Student: The target is a muconolactone Delta-isomerase family protein from Actinomycetes.

Target sequence: MRIQIDTGDLQAAAVDALRAEEAVRARALAESGVLRRLWRIPGQWANWGLWMAYDEAELQAVLDSLPLRPYMHIDINALDSHPNDPETPGQKAKNMRGSVA

Starting minibinder: SSAGKSWRERLREEGPPQAIRDTERFMDEKARRMDEMQRRYEEQMRNGASASGSGEPPATMKIEMRHLKNARRNFEKVKNRKPDAPPSEFFVRQ

This is the structural model for those sequences.
């Protein structure tokens, strides 16, 4: 499922203004630590993002503040830690030590 | 000393409660812009957008106003909650 932005009633200049406002708000959310990563999906006006929140309801409220939110379809996927994640601090230490031979 | 802080440390110190307060401010600003747009539209209708006007606001104004109402409803559900666990990660497709 993908975010679909429907701007059929918007002029190109209005879309550009909303995109500029979106970038400003995304920067503020990144500085607060709530927005961690943002990737563009090739060939589409769509993104994946890595976000931090206490639960989905709080995340939904934060996302509702985005200038483009009225025109978005959003799909939220909760994540748990995984013991084999290479970025887990203990896993990094094991990976470095485990090559003795 | 703040130069060495990780994003997790900053989130713990400022937290989603600060982001939630910032969210309310942004919604209030949008509400003020929507009120002004509504007033300008009503003034145009009174001043001689006479014959062929539909009498309804532009579609984008309706979309934005409906979104603002829903956004405030969702915000009210969470604005006073106190977290009892660390924050989690979410992948968001947008």
């Amino acid at each position: 499922m993908r975010i679909q932005i429907d701007t059929g009633d918007l002029q190109a200049a209005a879309v550009d203004a909303l995109r500029a406002e979106e970038a400003v708000r995304a920067r503020a959310l990144a500085e607060s630590g709530v927005l961690r990563r943002l990737w563009r999906i090739p060939g589409q006006w769509a993104n994946w993002g890595l976000w931090m929140a206490y639960d989905e309801a709080e995340l939904q409220a934060v996302l509702d503040s985005l200038p483009l939110r009225p025109y978005m379809h959003i799909d939220i996927n909760a994540l748990d830690s995984h013991p084999n994640d290479p970025e887990t601090p203990g896993q990094k230490a094991k990976n470095m030590r485990g090559s003795v031979a | 000393s703040s130069a060495g802080k990780s994003w997790r440390e900053r989130l713990r110190e400022e937290g989603p409660p600060q982001a939630i307060r910032d969210t309310e401010r942004f919604m209030d600003e949008k509400a003020r812009r929507m009120d002004e747009m509504q007033r300008r539209y009503e003034e145009q209708m009174r001043n001689g957008a006479s014959a062929s006007g539909s009498g309804e606001p532009p579609a984008t104004m309706k979309i934005e106003m409906r979104h603002l109402k829903n956004a405030r409803r969702n915000f009210e559900k969470v604005k006073n909650r106190k977290p009892d666990a660390p924050p989690s990660e979410f992948f968001v497709r947008q």

All structures and binding effects discussed here are computed, not measured. What does the binder substitution R93M do?

Tutor: It is predicted to be neutral, so the parent sequence stays. R93, on the binder's strand, lies against target I41 and W48, near the like charge of R2. Methionine removes that charge and keeps I41, W48 and the backbone hydrogen bond to target D75, but trades target M1, R2 and I3 for Q4.

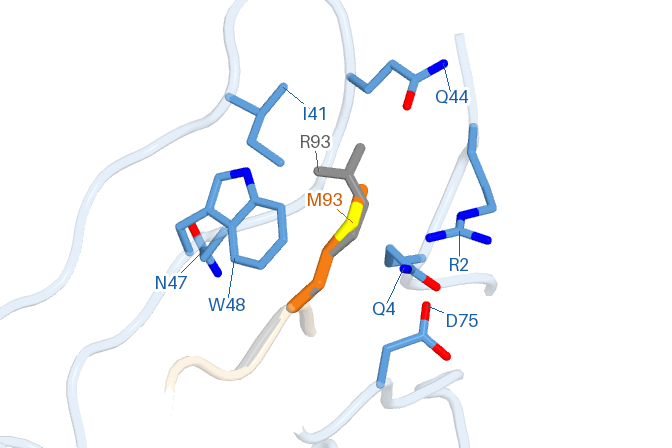
R93M is shown near target R2, I41, W48 and D75, with the old side chain gray, the new one orange and the target's residues blue. These views use one predicted model apiece and draw its polar contacts as dashes; only those that persist from model to model count as bonds in the text.

Student: What about P57M, in a binder loop?

Tutor: Computed binding holds level, and the substitution is left out. Neither proline nor methionine has a lasting contact with the target here.

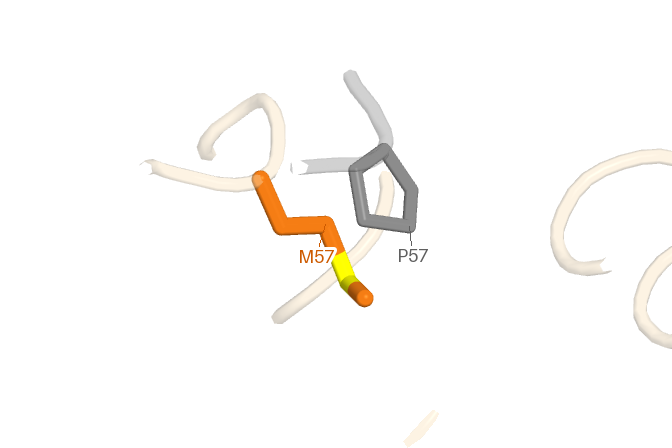
P57M is shown with no target residue near enough to draw.

Student: And A59E+P83W+A85V?

Tutor: That is a predicted loss, and it is dropped. In the second helix, E59 gives up alanine's faint contact with target D9. In the following loop, W83 keeps target Y54 and adds E58, while V85 still only grazes Y54. Binder L11 and P16 lose target M52 and Y54, so the added bulk may displace the first helix, though no single substitution can be blamed.

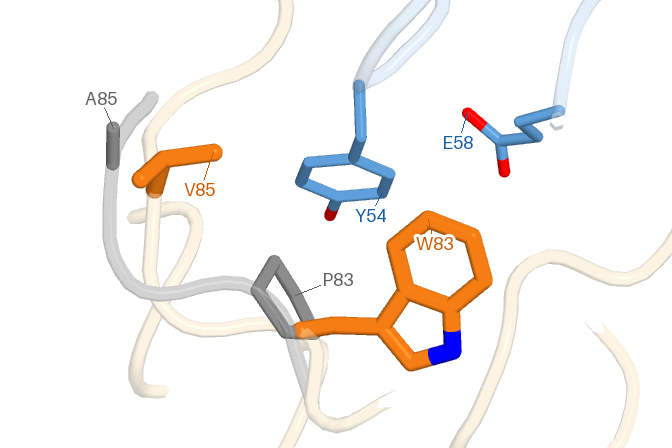
P83W and A85V appear beside target Y54 and E58.

Student: How does F26Y+M27F+R93Q fare?

Tutor: It gives a predicted gain and becomes the parent sequence. In the first helix, Y26 still rests against target R25 and S65, and its hydroxyl adds a hydrogen bond to E21. F27 reaches target D64 and S65, where methionine had no stable contact. Q93 keeps target I41 and W48 without placing a charge near R2. Binder K30 also gains a salt bridge to target E21, though binder N74 loses its bond to target D64. The credit belongs to the set.

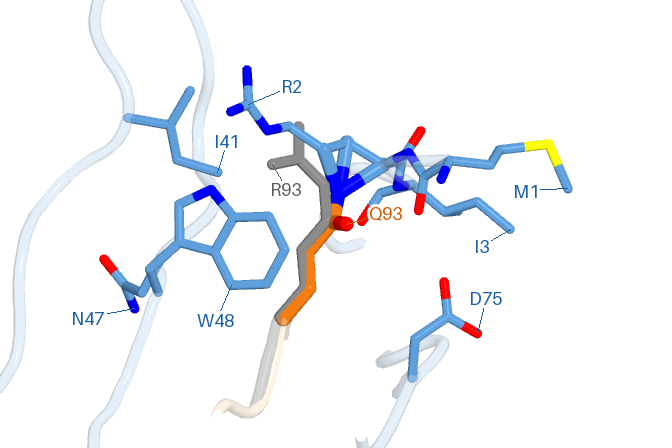
R93Q is shown with target R2, I41, W48 and D75.

Student: What happens with E89A+F90S+Q93M, all on the strand?

Tutor: Computed binding goes down, so the parent sequence stands. F90 fills a pocket lined by target A53, D55, E56, L59, I76 and A78, whereas serine keeps only the backbone bond to target W51. A89 loses target L50 and M52, while M93 adds target M1, R2 and I3. Lost side-chain packing is the likely cost, since all three positions keep their backbone pairing.

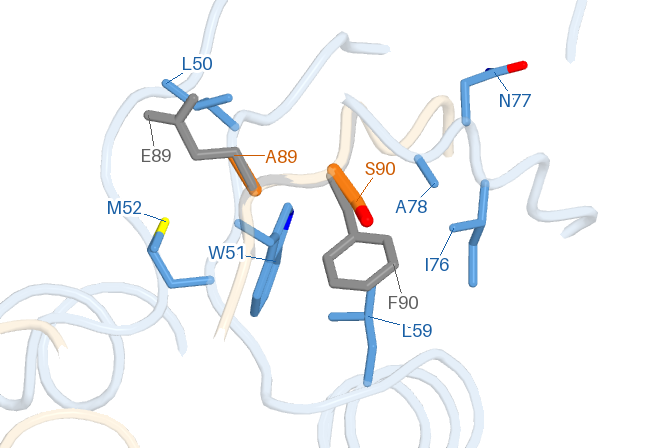
F90S and E89A appear among target L50, W51, M52, L59 and I76.

Student: And R8I+P87L+Q94N?

Tutor: This candidate is predicted to be neutral and is not kept. Position 8, in the first helix, has no settled partner either way. In the loop before the strand, L87 adds target A53 to M52 and Y54. Terminal N94 keeps its backbone bond to target N47 and shifts its packing to M72 and I74, with no evident net benefit.

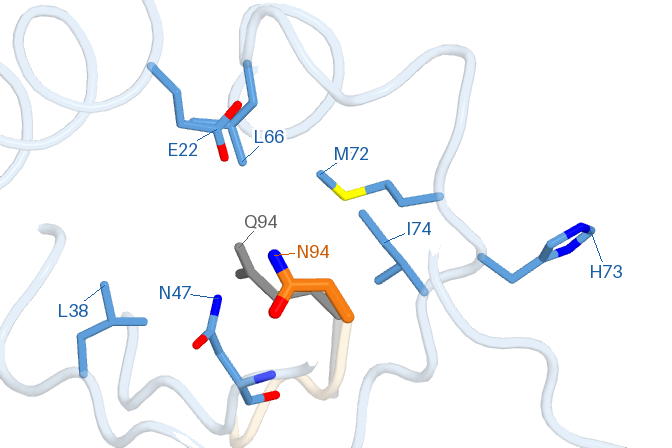
Q94N is shown near target N47, M72 and I74.

Student: What does H67Q+F75L+R81Q do?

Tutor: It is predicted to be deleterious and is set aside. In the second helix, H67 bonds to the backbone of target D64 and lies against R69 and P70, while glutamine retains only P70. The smaller L75 hardly reaches target A61, which phenylalanine covers. In the loop, uncharged Q81 gives up the salt bridge to target D55. Any of these could contribute.

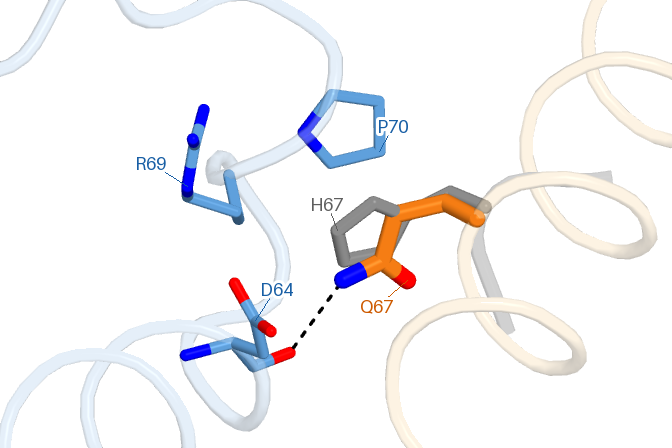
H67Q appears with target D64, R69 and P70.

Student: How about D22S+S88K+Q93R?

Tutor: Computed binding goes up, and this is the new parent sequence. In the first helix, S22 hydrogen-bonds to target R25, which aspartate only brushes. K88, on the strand, keeps serine's backbone bond to target A53. The restored R93 holds target I41 and W48 and now also bonds to Q44. The new hydrogen bonds may explain the gain, but their effects are not separated.

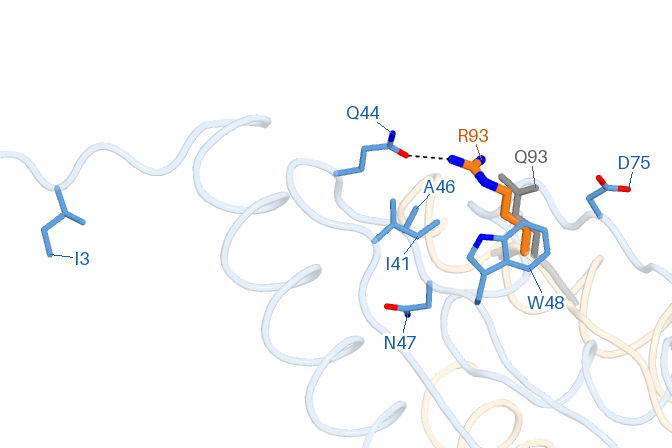
Q93R is shown with target I41, Q44, W48 and D75.

Student: What comes of Y26W+F90V+R93I?

Tutor: A large predicted loss, so none is kept. W26 stays against target R25 and S65 but lacks tyrosine's bond to E21. V90 retains target L59, N77 and A78 but loses A53, D55, E56 and I76, and I93 loses target I41 and Q44. An underfilled pocket plausibly compounds the missing polar contacts.

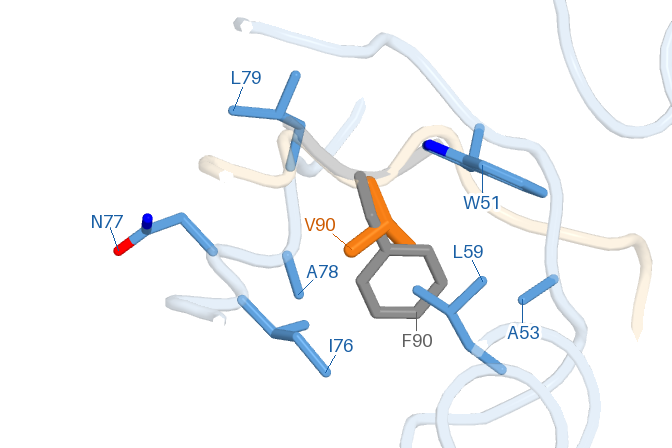
F90V appears among target A53, L59, I76 and A78.

Student: And Y26D+F75S+F90L?

Tutor: It is far inferior by the score and is discarded. Without a ring, D26 loses target E21 and S65 and scarcely meets R25, and the nearby polar links from binder S22 and K30 disappear. S75 only skims target A61. L90 keeps much of the pocket, losing target D55 and N77, so the helix substitutions may account for a good part of the loss.

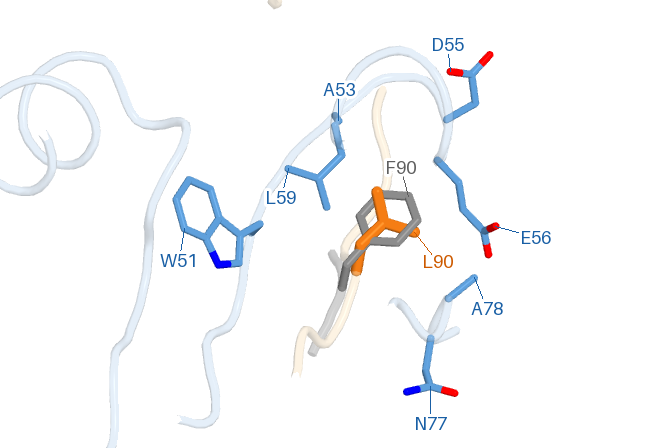
F90L is shown with target A53, D55, L59 and N77.

Student: What about K88E+F90Y+F91N?

Tutor: Computed binding falls, and the parent sequence is unchanged. E88 brings a negative charge near target D80. Y90 retains most of the pocket and adds a hydrogen bond to the backbone of target E56. The small, polar N91 loses target W39 and L50, part of the hydrophobic patch that F91 covers. That loss and the repulsion are plausible causes, though tyrosine's own effect is unknown.

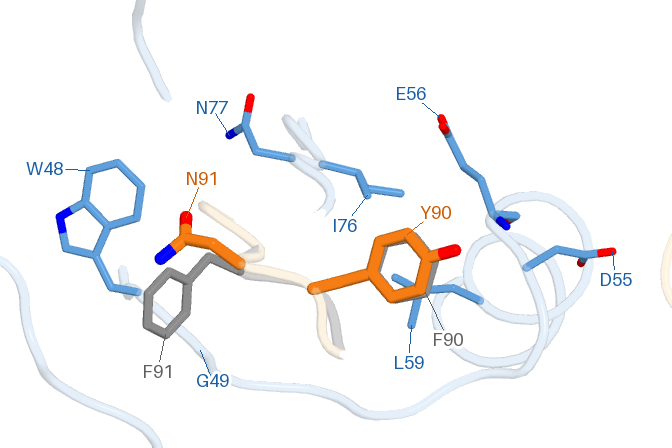
F90Y and F91N appear near target W48, E56, L59 and N77.

Student: What does E9Q do?

Tutor: It is predicted to be neutral and is not adopted. This first-helix position makes no persistent target contact, with or without its charge.

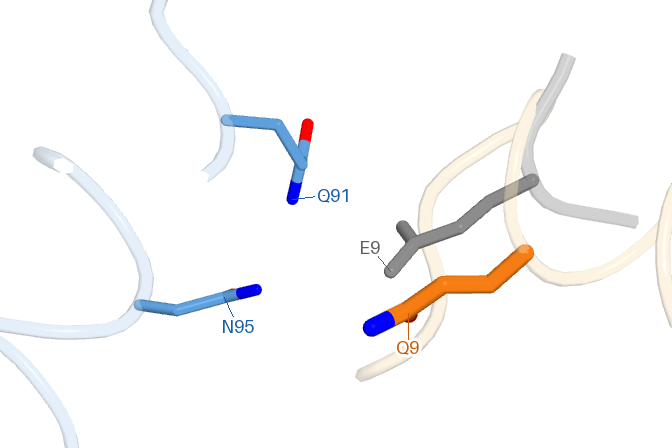
E9Q is shown with target Q91 and N95, the old binder overlaid on the new pose.

Student: How does Q18K+A19T+R81E compare?

Tutor: It is predicted to be strongly deleterious and is dropped. In the first helix, K18 loses target S32, although T19 bonds to that serine and keeps target V34. E81 replaces the salt bridge to target D55 with an acid facing an acid, and binder I20 and F75 lose target E58 and A61. The charge reversal is a likely contributor, but it is not isolated.

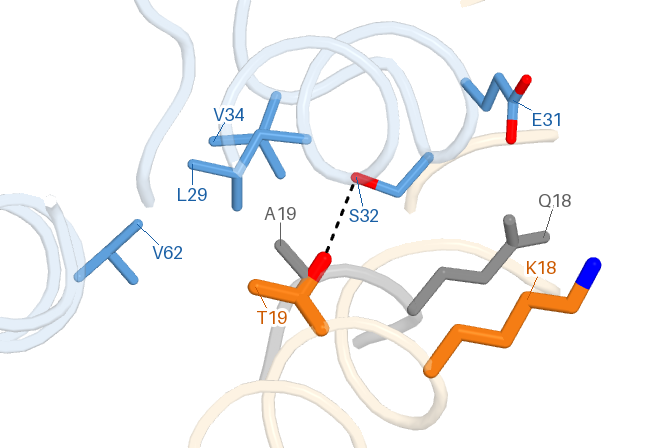
A19T and Q18K appear beside target S32 and V34.

Student: And Y26H alone?

Tutor: Computed binding is about the same, so tyrosine stays. Histidine also lays a ring against target R25 and S65, and it exchanges the hydrogen bond to E21 for one to the S65 backbone. This suggests that the particular bond to target E21 is dispensable.

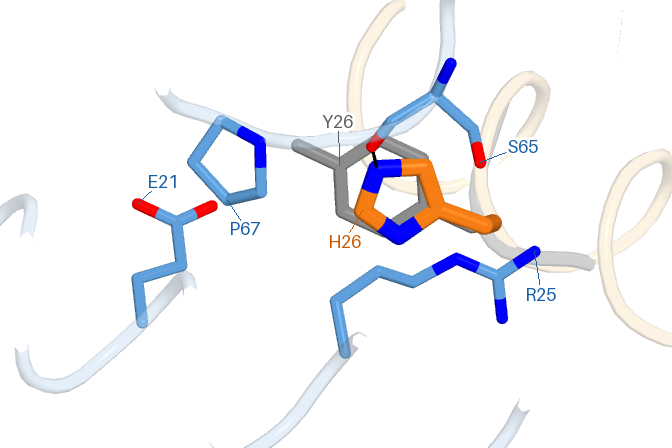
Y26H is shown with target E21, R25, S65 and P67.

Student: What happens with P16I?

Tutor: It is predicted to be beneficial and joins the parent sequence. Proline touches target V34 and Y54, while isoleucine touches only Y54, so its own contacts do not explain the gain. Along the same first helix, however, binder W7, L11 and T23 gain target M52, V34 and S65, respectively, while binder Y26 and K30 let go of target E21. Replacing the rigid proline may let the helix settle more favorably.

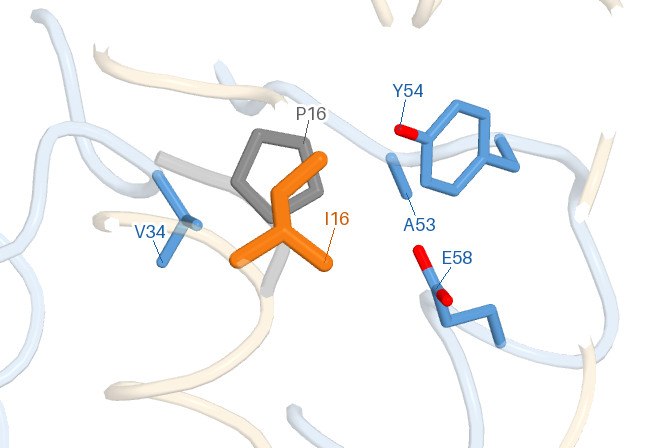
P16I appears near target V34, Y54 and E58.

Student: How about Q18E+Y26F+A59V?

Tutor: There is no clear predicted change, and the candidate is passed over. E18 loses target S32, F26 keeps target S65 and P67 but leaves R25, and V59 has only a glancing contact with target D9, which alanine sits against. These contacts, and the tyrosine hydroxyl, seem to matter little here.

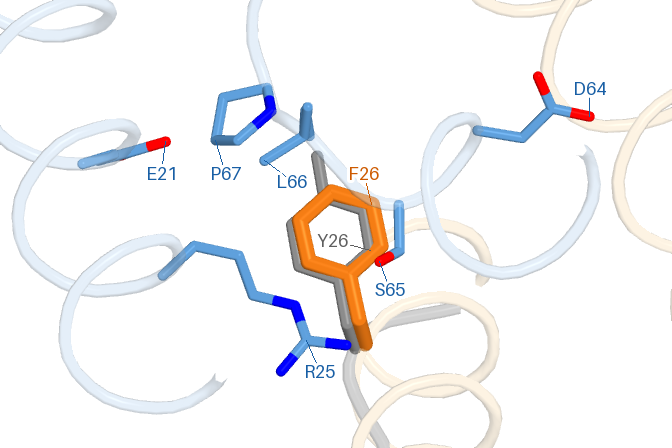
Y26F is shown with target R25, S65 and P67.

Student: And W7Y+F90H+R93K?

Tutor: It is about level by the score, so the parent sequence remains. In the first helix, Y7 keeps target R36 and M52 and adds a bond to the G33 backbone. H90 preserves the pocket contacts except target E56, and K93 keeps target I41 and W48 but loses Q44. A flat ring may be enough at position 90, though the other substitutions could mask a cost.

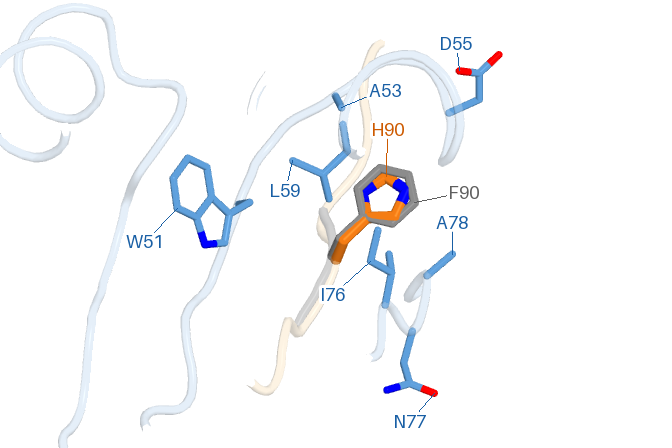
F90H appears among target A53, D55, L59 and I76.

Student: What does R93Y do?

Tutor: The prediction is neutral, and arginine stays. Tyrosine reproduces its contacts with target I41, W48, Q44 and D75 and adds A46, so a positive charge seems unnecessary there.

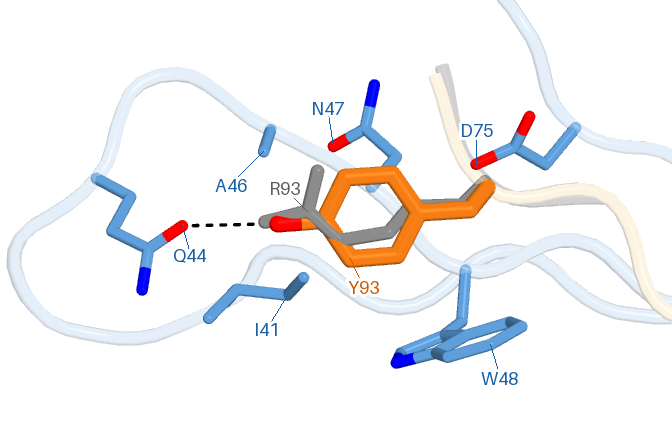
R93Y is shown with target I41, Q44, A46 and W48.

Student: What about E64R+F90V+R93M?

Tutor: Computed binding goes down, and the candidate is not kept. In the second helix, E64 leans on target Y71 and hydrogen-bonds to it, while arginine hardly touches it. V90's side chain reaches only target L59 and A78, and M93 loses target Q44. Since R93M alone is neutral in the starting design, positions 64 and 90 are the likelier causes.

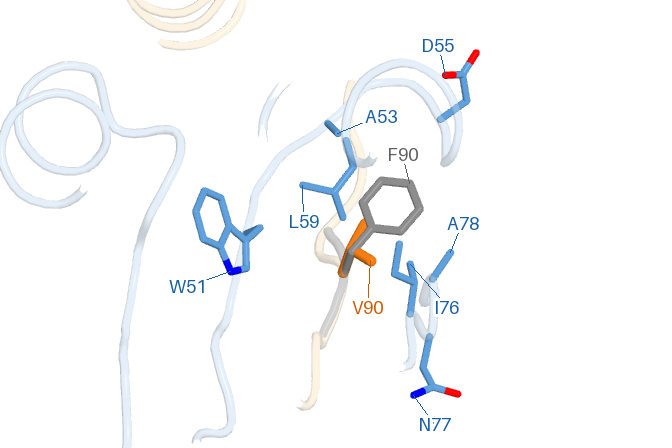
F90V appears with target A53, D55, L59, I76 and A78.

Student: Which design is best overall?

Tutor: The one carrying P16I+D22S+F26Y+M27F+S88K, with position 93 back at arginine. It is far superior to the start by the score, and its interface is predicted with confidence.

Final sequence: SSAGKSWRERLREEGIPQAIRSTERYFDEKARRMDEMQRRYEEQMRNGASASGSGEPPATMKIEMRHLKNARRNFEKVKNRKPDAPPKEFFVRQ

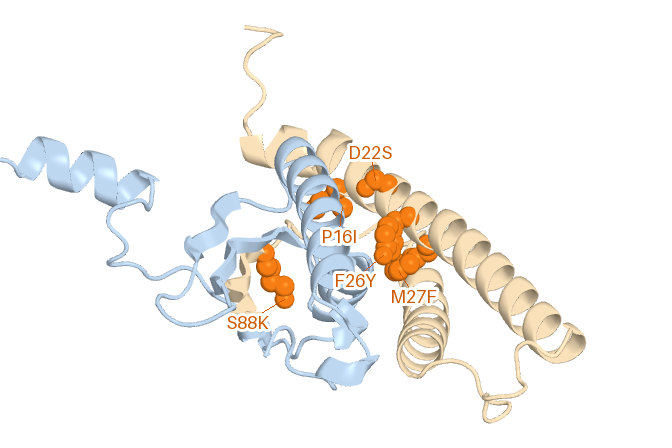
The final complex is shown with the target pale blue, the binder pale orange and the side chains that differ from the start as orange spheres.

Student: What does this target want from a binder?

Tutor: The predictions favor a strand at binder positions 88 to 94 that pairs its backbone with the target's strands. It carries a flat ring at 90, for the pocket around target L59 and I76, and phenylalanine at 91, against target W39, W48 and L50. Position 93 accepts varied side chains that reach target I41 and W48.

In the first helix, they favor isoleucine over proline at 16 and, as parts of combined changes, serine at 22 and aromatic rings at 26 and 27, facing target R25, D64 and S65. Further along, they favor keeping binder E64 by target Y71, histidine at 67 by target D64, phenylalanine at 75 on target A61 and arginine at 81 opposite target D55.

The changes to avoid, all inferred from combined substitutions, are small or non-aromatic side chains at 90 and 91 and acids at 26, 81 or 88. Substitutions at positions without target contact, such as 9 and 57, offer little predicted benefit.